The starting design is an antibody Fv, set against an N-acetyltransferase from Bacillota.

Target: MIRKIEKDDKELFLRLTRAFYASPAVLHSVPDSYHTAVFEEMMRSDVYAEGYFLLADDGTVSGYALLAKTYSHEAGGLVVWIEEIYTAPEARGKGLGSEFFTFLEKRYGGVARRLRLETEPENERAEALYRRLGFEALGYRPFYKELNCDERNV

Starting design: VH: EVKLVESGGGLVQPGGSLRLACATSGFDFSEKMMSWVRQPPGKALEWLGFITDEENNGTTEYSASVKGRFTISRDNSQSSLYLQMNTLRAEDSATYYCARLTVDFGGPPSYWGQGTLVTVSA VL: DIVMTQSPSSLAVSAGEKVTMNCKSSQSLYYKLIDVNLLAWYQQKPGQSPKLLIYWASNRASGVPDRFTGSGSGTDFALTISSVQAEDLAVYYCKQSLSYPTFGGGTKLEIK

A model of the two together, with the target as the first chain:
């Protein structure tokens, strides 16, 4: 089951994101304030960010996913990025990932022009999954630069 | 203000059928998962099942005690939840509550209706 | 199903006294993913619907007075009322959410 993250979910969300960022899947930590900041942004508006809990059939929280939204001239409209998708090890292999992609196609079908994600080039298992789900590789190489902000020098 | 109001309870004979309704207001009903819970007179609460929101296609799960006899449904245009009860038994006599889930089953369903009484009498 | 056992079934105390009631589960309610115990306490006053008091074993719900304290872990849990007031006349239920929900049999609190 897929449930949108709401105001009353703050402590649950923070526990999940801390668990994910402490896991072997994440190479570096972030300041704890970043978890709070993304929660507050999702509660303020769904223009930039949206979050969902992934629930087992009994309703037990088993993970979360975060979306980012952009407008792309190349895609001709709204693009929904799957920024993070995390499932607990105990919940893997139960179809929650596939369920989430089906949910996104239903929610954004006819609204968004493109779903986007990134995976490490070495992650052949993830690439195989995304190709089965209908994703195609883009040939662009991503780059970043940190910008200085007096309130955000971490 | 969140409100949940159950109705449709009453007296019914064993083997009979009854349909309960839960009228909701003060929140976006289509985005919420909903539950039914019952309480026999002077006894403990018993969870009966839930129904998912519109985004999850309104799928349902049931407790073993009612599975195959009870059906949970919703009408999002009327902000209403329903419980169809078939093949009623004396042990189904209880006050029936609807509840709004705000988190997974581990989080608080903070909102309950006042209940509607069902009496199954031979 | 996870079986929830509450004790005692009833108790009576004078206003201002401290009370503790217990809840035991047939298996651990600890959920490693979020490091909580999936145990809640509900208060049901006479003629009213249940009201959430405690979630995740020890977290007070919004608007719940400080005199209510949840404690315990694993299979053994307690609800403590540090100074009972007349308005605390109710039946108290524990509930697990590690699987499909189940409730305890309740503890009836009476005020002398």
């Amino acid at each position: 089951m897929i449930r949108k993250i709401e105001k009353d979910d703050k402590e649950l969300f923070l526990r999940l994101t801390r668990a994910f960022y402490a896991s072997p899947a994440v190479l570096h930590s972030v300041p704890d304030s970043y978890h709070t900041a993304v929660f507050e942004e999702m509660m303020r508006s769904d223009v930039y960010a949206e979050g969902y809990f992934l629930l087992a059939d009994d309703g037990t929280v088993s993970g979360y996913a975060l979306l980012a939204k952009t407008y792309s001239h190349e895609a001709g409209g709204l693009v929904v990025w799957i920024e993070e998708i995390y499932t607990a090890p105990e919940a893997r292999g139960k179809g929650l990932g596939s369920e989430f992609f089906t949910f996104l196609e239903k929610r954004y079908g006819g609204v968004a022009r493109r779903l986007r994600l990134e995976t490490e080039p070495e992650n052949e298992r993830a690439e195989a999954l995304y190709r089965r789900l209908g994703f195609e590789a883009l040939g662009y190489r991503p780059f970043y630069k940190e910008l200085n902000c007096d309130e955000r020098n971490v | 203000e969140v409100k949940l109001v159950e109705s449709g309870g009453g007296l019914v004979q064993p083997g009979g059928s009854l349909r309960l309704a839960c009228a909701t207001s003060g929140f976006d009903f289509s985005e919420k998962m909903m539950s039914w819970v019952r309480q026999p007179p002077g006894k403990a609460l018993e969870w009966l099942g839930f129904i998912t929101d519109e985004e999850n296609n309104g799928t349902t799960e049931y407790s073993a005690s009612v599975k195959g006899r009870f059906t949970i449904s919703r009408d999002n245009s009327q902000s209403s939840l329903y419980l169809q009860m078939n093949t009623l038994r004396a042990e189904d006599s209880a006050t029936y509550y609807c509840a709004r889930l705000t988190v997974d089953f581990g989080g608080p369903p903070s909102y309950w209706g006042q209940g509607t009484l069902v009496t199954v009498s031979a | 199903d996870i079986v929830m056992t509450q004790s005692p079934s009833s108790l009576a105390v004078s206003a201002g006294e401290k009370v503790t009631m217990n809840c035991k589960s047939s298996q651990s309610l600890y959920y490693k993913l979020i490091d909580v115990n999936l145990l809640a306490w509900y208060q049901q006053k006479p003629g009213q619907s249940p009201k959430l008091l405690i979630y995740w074993a020890s977290n007070r719900a919004s608007g719940v007075p400080d005199r209510f304290t949840g404690s315990g872990s694993g299979t053994d849990f307690a609800l403590t009322i540090s100074s009972v007031q007349a308005e605390d006349l109710a039946v108290y239920y524990c509930k697990q959410s590690l699987s499909y929900p189940t409730f305890g049999g309740g503890t009836k609190l009476e005020i002398k």

Numbering runs sequentially along each chain. Heavy CDR-H2 lies against the target's N-terminus and reaches its helix at F103, K106 and R107. CDR-H3 and light CDR-L3 meet the target loop from D57 to V61, while CDR-L1 and CDR-L2 cover its helix from E11 to L16. Every structure here is computed, and each effect on binding is a model's judgment of the interface, never a measurement.

What happens with heavy E55Y and N56G in CDR-H2, plus heavy V103I in CDR-H3? The modelled interface improves, and this mutant becomes the incumbent. Heavy Y55 gives up glutamate's salt bridge to target R107, but packs against target K4, Y52, F103 and R107 and hydrogen-bonds to K4. Heavy G56 bonds to target I2 through its backbone, replacing a side-chain bond, and heavy I103 reaches target G59. A ring plausibly suits aromatic neighbours and long basic side chains, though the replacements share the credit.

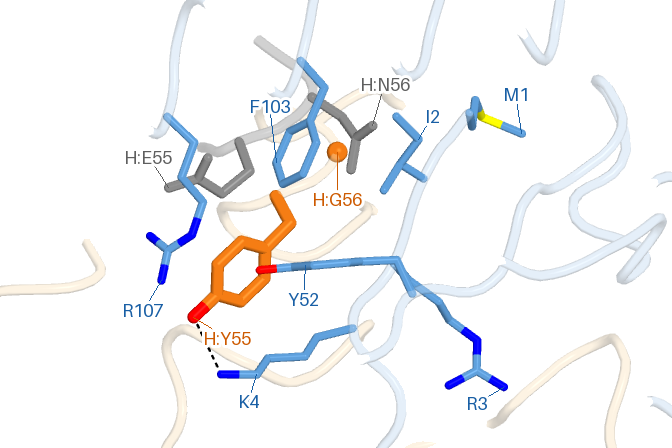
Heavy E55Y and N56G near target I2, K4, Y52, F103 and R107, with old side chains gray, new ones orange and target residues blue. In every panel, a dashed line is a polar contact in that particular model; the text goes by what most predictions agree on, which may be fewer bonds.

How do heavy S110A in CDR-H3 and light L33D in CDR-L1 fare? The mutant scores far below the incumbent. Heavy position 110 has no stable contact either way. Light L33 nestles among target L16, S62, Y86 and A88, whereas aspartate keeps only A88 and brings its negative charge near target E90. Light I34 also loses target L12. Lost packing and charge repulsion are the likely causes, although L33D is not tested alone.

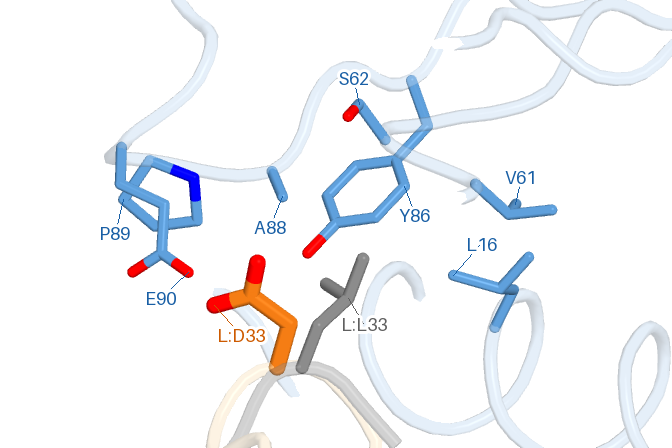
Light L33D beside target L16, S62, Y86, A88 and E90.

Does light S97G, in CDR-L3, make a difference? The mutant scores about level, and the incumbent stays. Serine and glycine both only graze target T60, so the hydroxyl seems to contribute little.

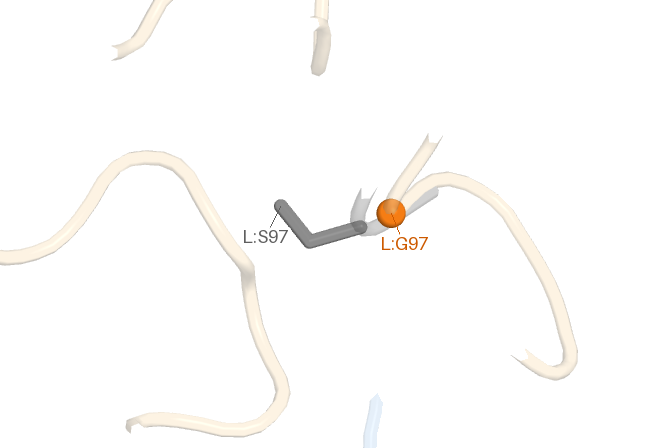
Light S97G, with no target residue near enough to draw.

What of heavy D53T in CDR-H2, with heavy I103M and D104M in CDR-H3? The modelled interface deteriorates sharply. Heavy D53 packs against target R3 and bonds to the backbone of K4, while threonine only brushes I2. Heavy D104 forms a salt bridge with target R3 and rests on T60 and V61, and methionine keeps none of this. Heavy position 103 trades target G59 for L12. Removing two acids beside an arginine is probably costly, but the blame cannot be divided.

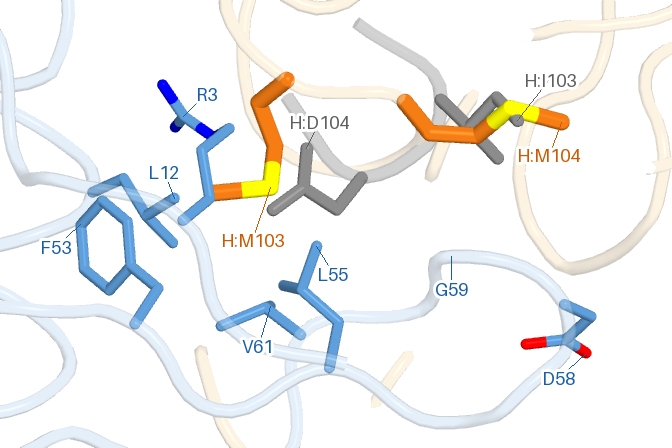
Heavy I103M and D104M near target R3, L12, D58, G59 and V61, with the old binder laid onto the new pose.

And heavy I103F with F105Y, both in CDR-H3? The model sees no real change, so neither is kept. Heavy F103 exchanges packing on target G59 for a backbone hydrogen bond to R3. Heavy Y105 packs on target D58 and G59 and pairs backbones with G59, where phenylalanine has no stable contact. New contacts need not add up to a better design.

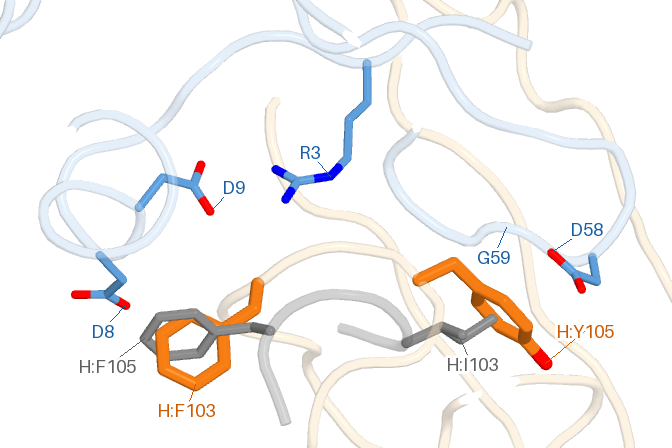
Heavy I103F and F105Y near target R3, D58 and G59, with the old binder laid onto the new pose.

Where do heavy Y55D in CDR-H2, heavy D104N in CDR-H3 and light I34L in CDR-L1 take us? This mutant is much less likely to bind, by the model. It cannot be placed reliably, so we know only what is at stake: heavy Y55's packing around target F103, heavy D104's salt bridge to target R3, and light I34's fit against target L12, R15 and L16. Any or all could matter.

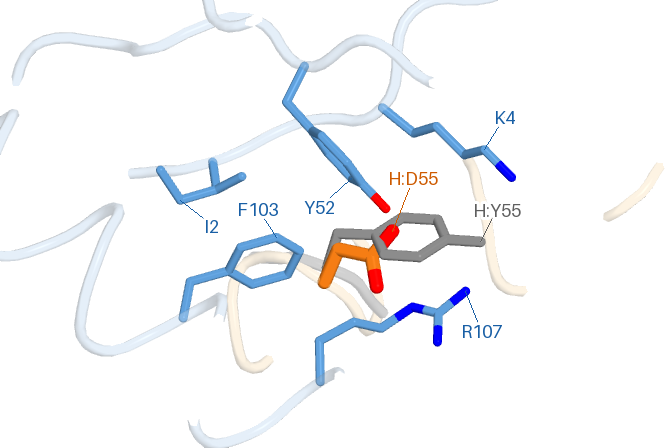
Heavy Y55D with target K4, Y52, F103 and R107.

What does light Y31K do in CDR-L1? It scores above the incumbent and takes its place. Lysine preserves tyrosine's hydrogen bond to the backbone of target V61 and packs on V61 instead of T60, while light L98 loses its backbone bond to target T60. A flexible, positive side chain may suit the neighbourhood of this acidic loop, but no salt bridge appears to support that idea.

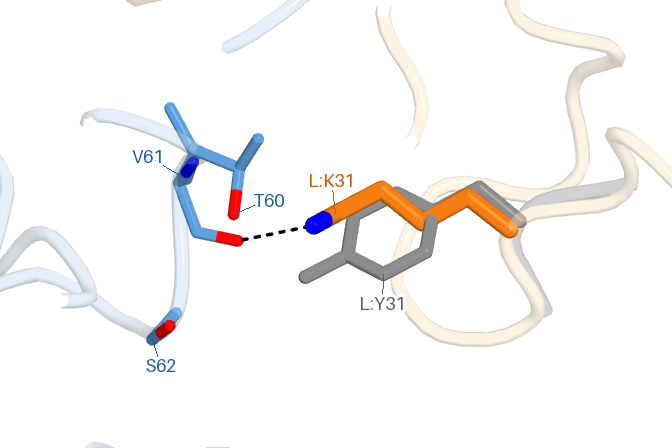
Light Y31K beside target T60, V61 and S62.

How about heavy T102L and P109N, both in CDR-H3? By the model, this mutant is more likely to bind, and it becomes the incumbent. Heavy T102 only skims target D8 and D9, and leucine has no lasting contact. Heavy N109 hydrogen-bonds to target D8, where proline offers nothing. An amide donor suits a carboxylate, though either replacement might also help by reshaping the loop.

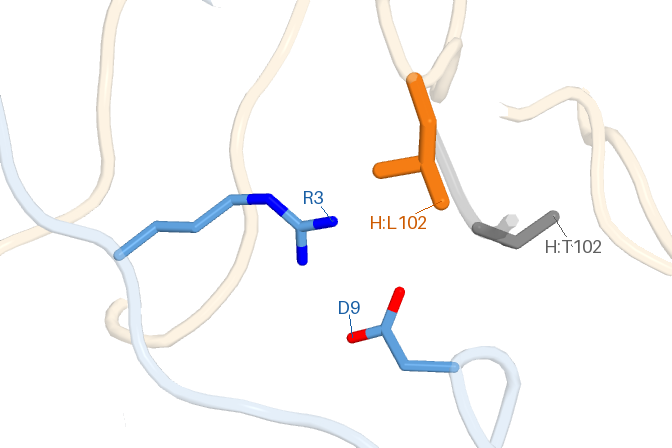
Heavy T102L near target R3 and D9, with the old binder laid onto the new pose.

What follows from light V36A in CDR-L1? The prediction hardly moves, and valine stays. It packs against target R15, which alanine scarcely reaches, so that contact appears dispensable.

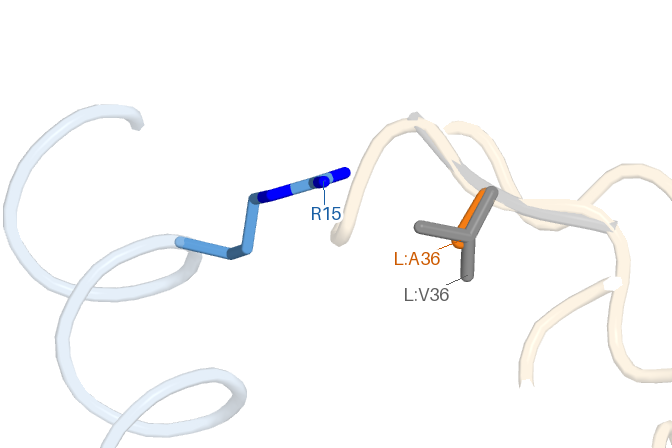
Light V36A beside target R15.

What comes of heavy F50I in CDR-H2 with heavy P108Y in CDR-H3? The modelled interface deteriorates. Heavy F50 lies against target M1, D58 and G59, which isoleucine only grazes. Heavy Y108 packs on target D8, which proline just brushes, but heavy N109 loses its bond to that residue. Either loss could explain the decline.

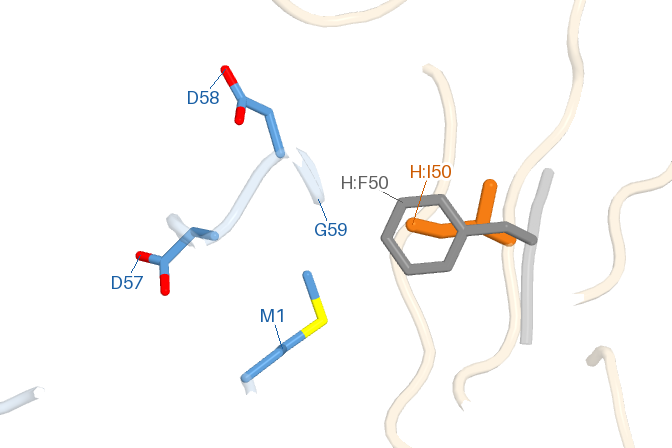
Heavy F50I near target M1, D58 and G59.

Now what about heavy Y55V in CDR-H2 and I103V in CDR-H3? The mutant scores on a par with the incumbent, which remains. Heavy V55 still packs on target K4, Y52 and F103, trading R107 for R3, while heavy V103 loosens against target G59 and T60. Elsewhere, heavy N57 loses its bond to target K106 and light N59 gains one to target E11. This refines our earlier reading: heavy position 55 seems to need nonpolar packing, with the ring optional.

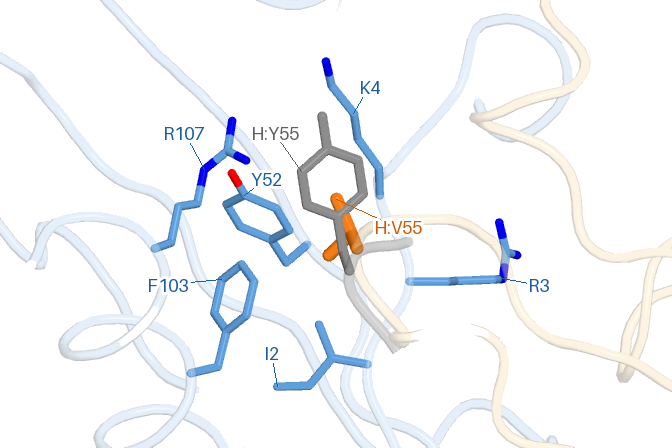
Heavy Y55V among target R3, K4, Y52, F103 and R107.

What does heavy F105Y do on its own in CDR-H3? The modelled interface holds steady, and the replacement is dropped. In this incumbent the ring packs on target L12. Tyrosine retains that and adds hydrogen bonds to target D9 and the backbone of D8, which perhaps only repay the cost of displacing water.

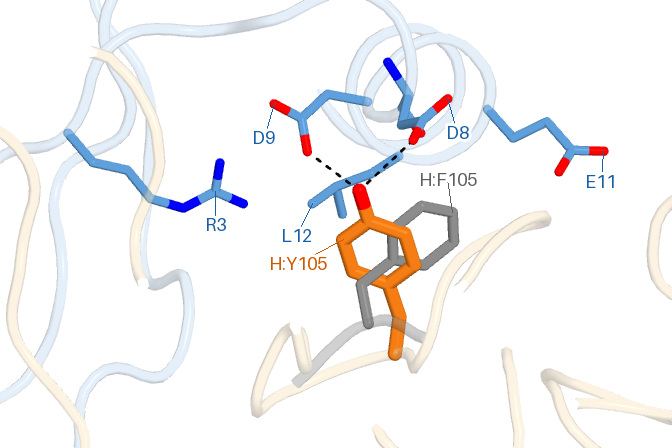
Heavy F105Y near target D8, D9 and L12.

How does the model take heavy F50Y in CDR-H2 with light Y55H in the framework? It finds this mutant less likely to bind. Heavy Y50 keeps the packing on target M1, D58 and G59 and adds a bond to the backbone of D57. Light Y55 packs against target E11 and hydrogen-bonds to it, whereas the shorter histidine makes no stable contact. That points toward the light replacement, without isolating it.

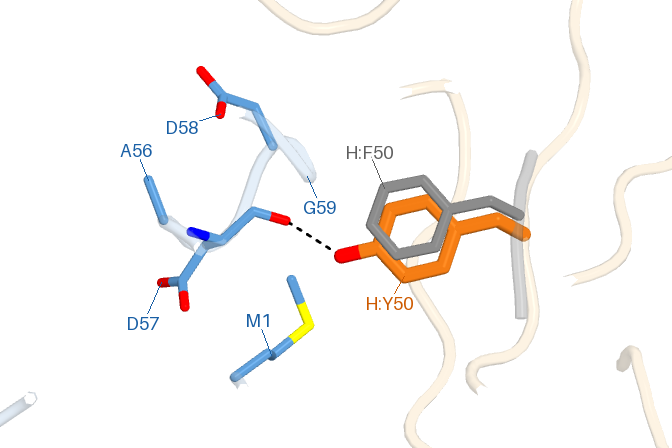
Heavy F50Y near target M1, D57, D58 and G59.

And light L98Q in CDR-L3? It scores about the same, leaving the incumbent in place. Both side chains only brush target D58 and T60, so polarity seems to matter little here.

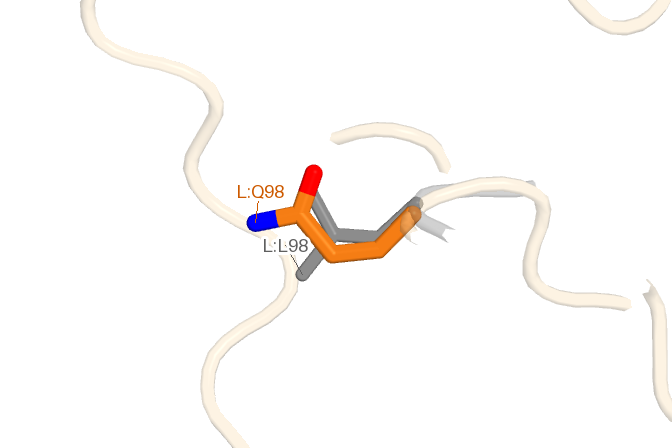
Light L98Q, with no target residue close enough to show.

The best design therefore carries heavy E55Y, N56G, T102L, V103I and P109N, with light Y31K. It scores far above the start, and its predicted interface is confident.

Final design: VH: EVKLVESGGGLVQPGGSLRLACATSGFDFSEKMMSWVRQPPGKALEWLGFITDEYGNGTTEYSASVKGRFTISRDNSQSSLYLQMNTLRAEDSATYYCARLLIDFGGPNSYWGQGTLVTVSA VL: DIVMTQSPSSLAVSAGEKVTMNCKSSQSLYKKLIDVNLLAWYQQKPGQSPKLLIYWASNRASGVPDRFTGSGSGTDFALTISSVQAEDLAVYYCKQSLSYPTFGGGTKLEIK

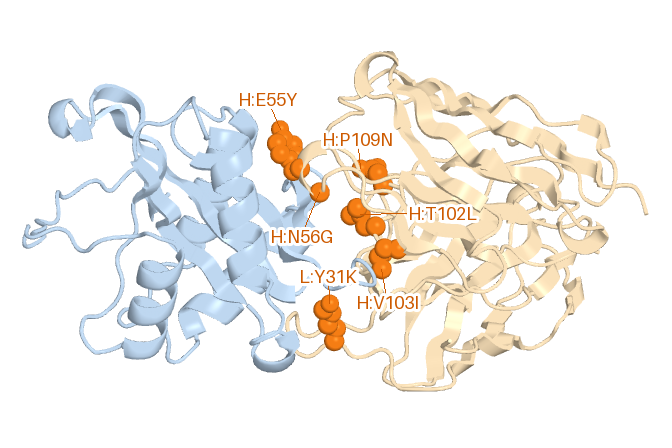
The whole final complex, with the target pale blue, the binder pale orange and side chains that differ from the start as orange spheres.

What, then, does this target want? The predictions favor nonpolar packing from light L33 and I34 around target L16, tyrosine or valine at heavy 55 against target Y52 and F103, and probably a ring at heavy 50 over target M1. They favor aspartates at heavy 53 and 104, beside target R3 and V61 respectively, and hydrogen-bond donors at light 31, light 55 and heavy 109, facing target V61's backbone, E11 and D8. Lysine at light 31 is the only gain shown in isolation, so the other preferences are inferences from combined replacements. Light 36, 97 and 98 tolerate the changes tried, and heavy 105 accepts phenylalanine or tyrosine. The predictions argue against placing an acid near target E90, removing both of those aspartates, or giving up the tyrosine that reaches target E11.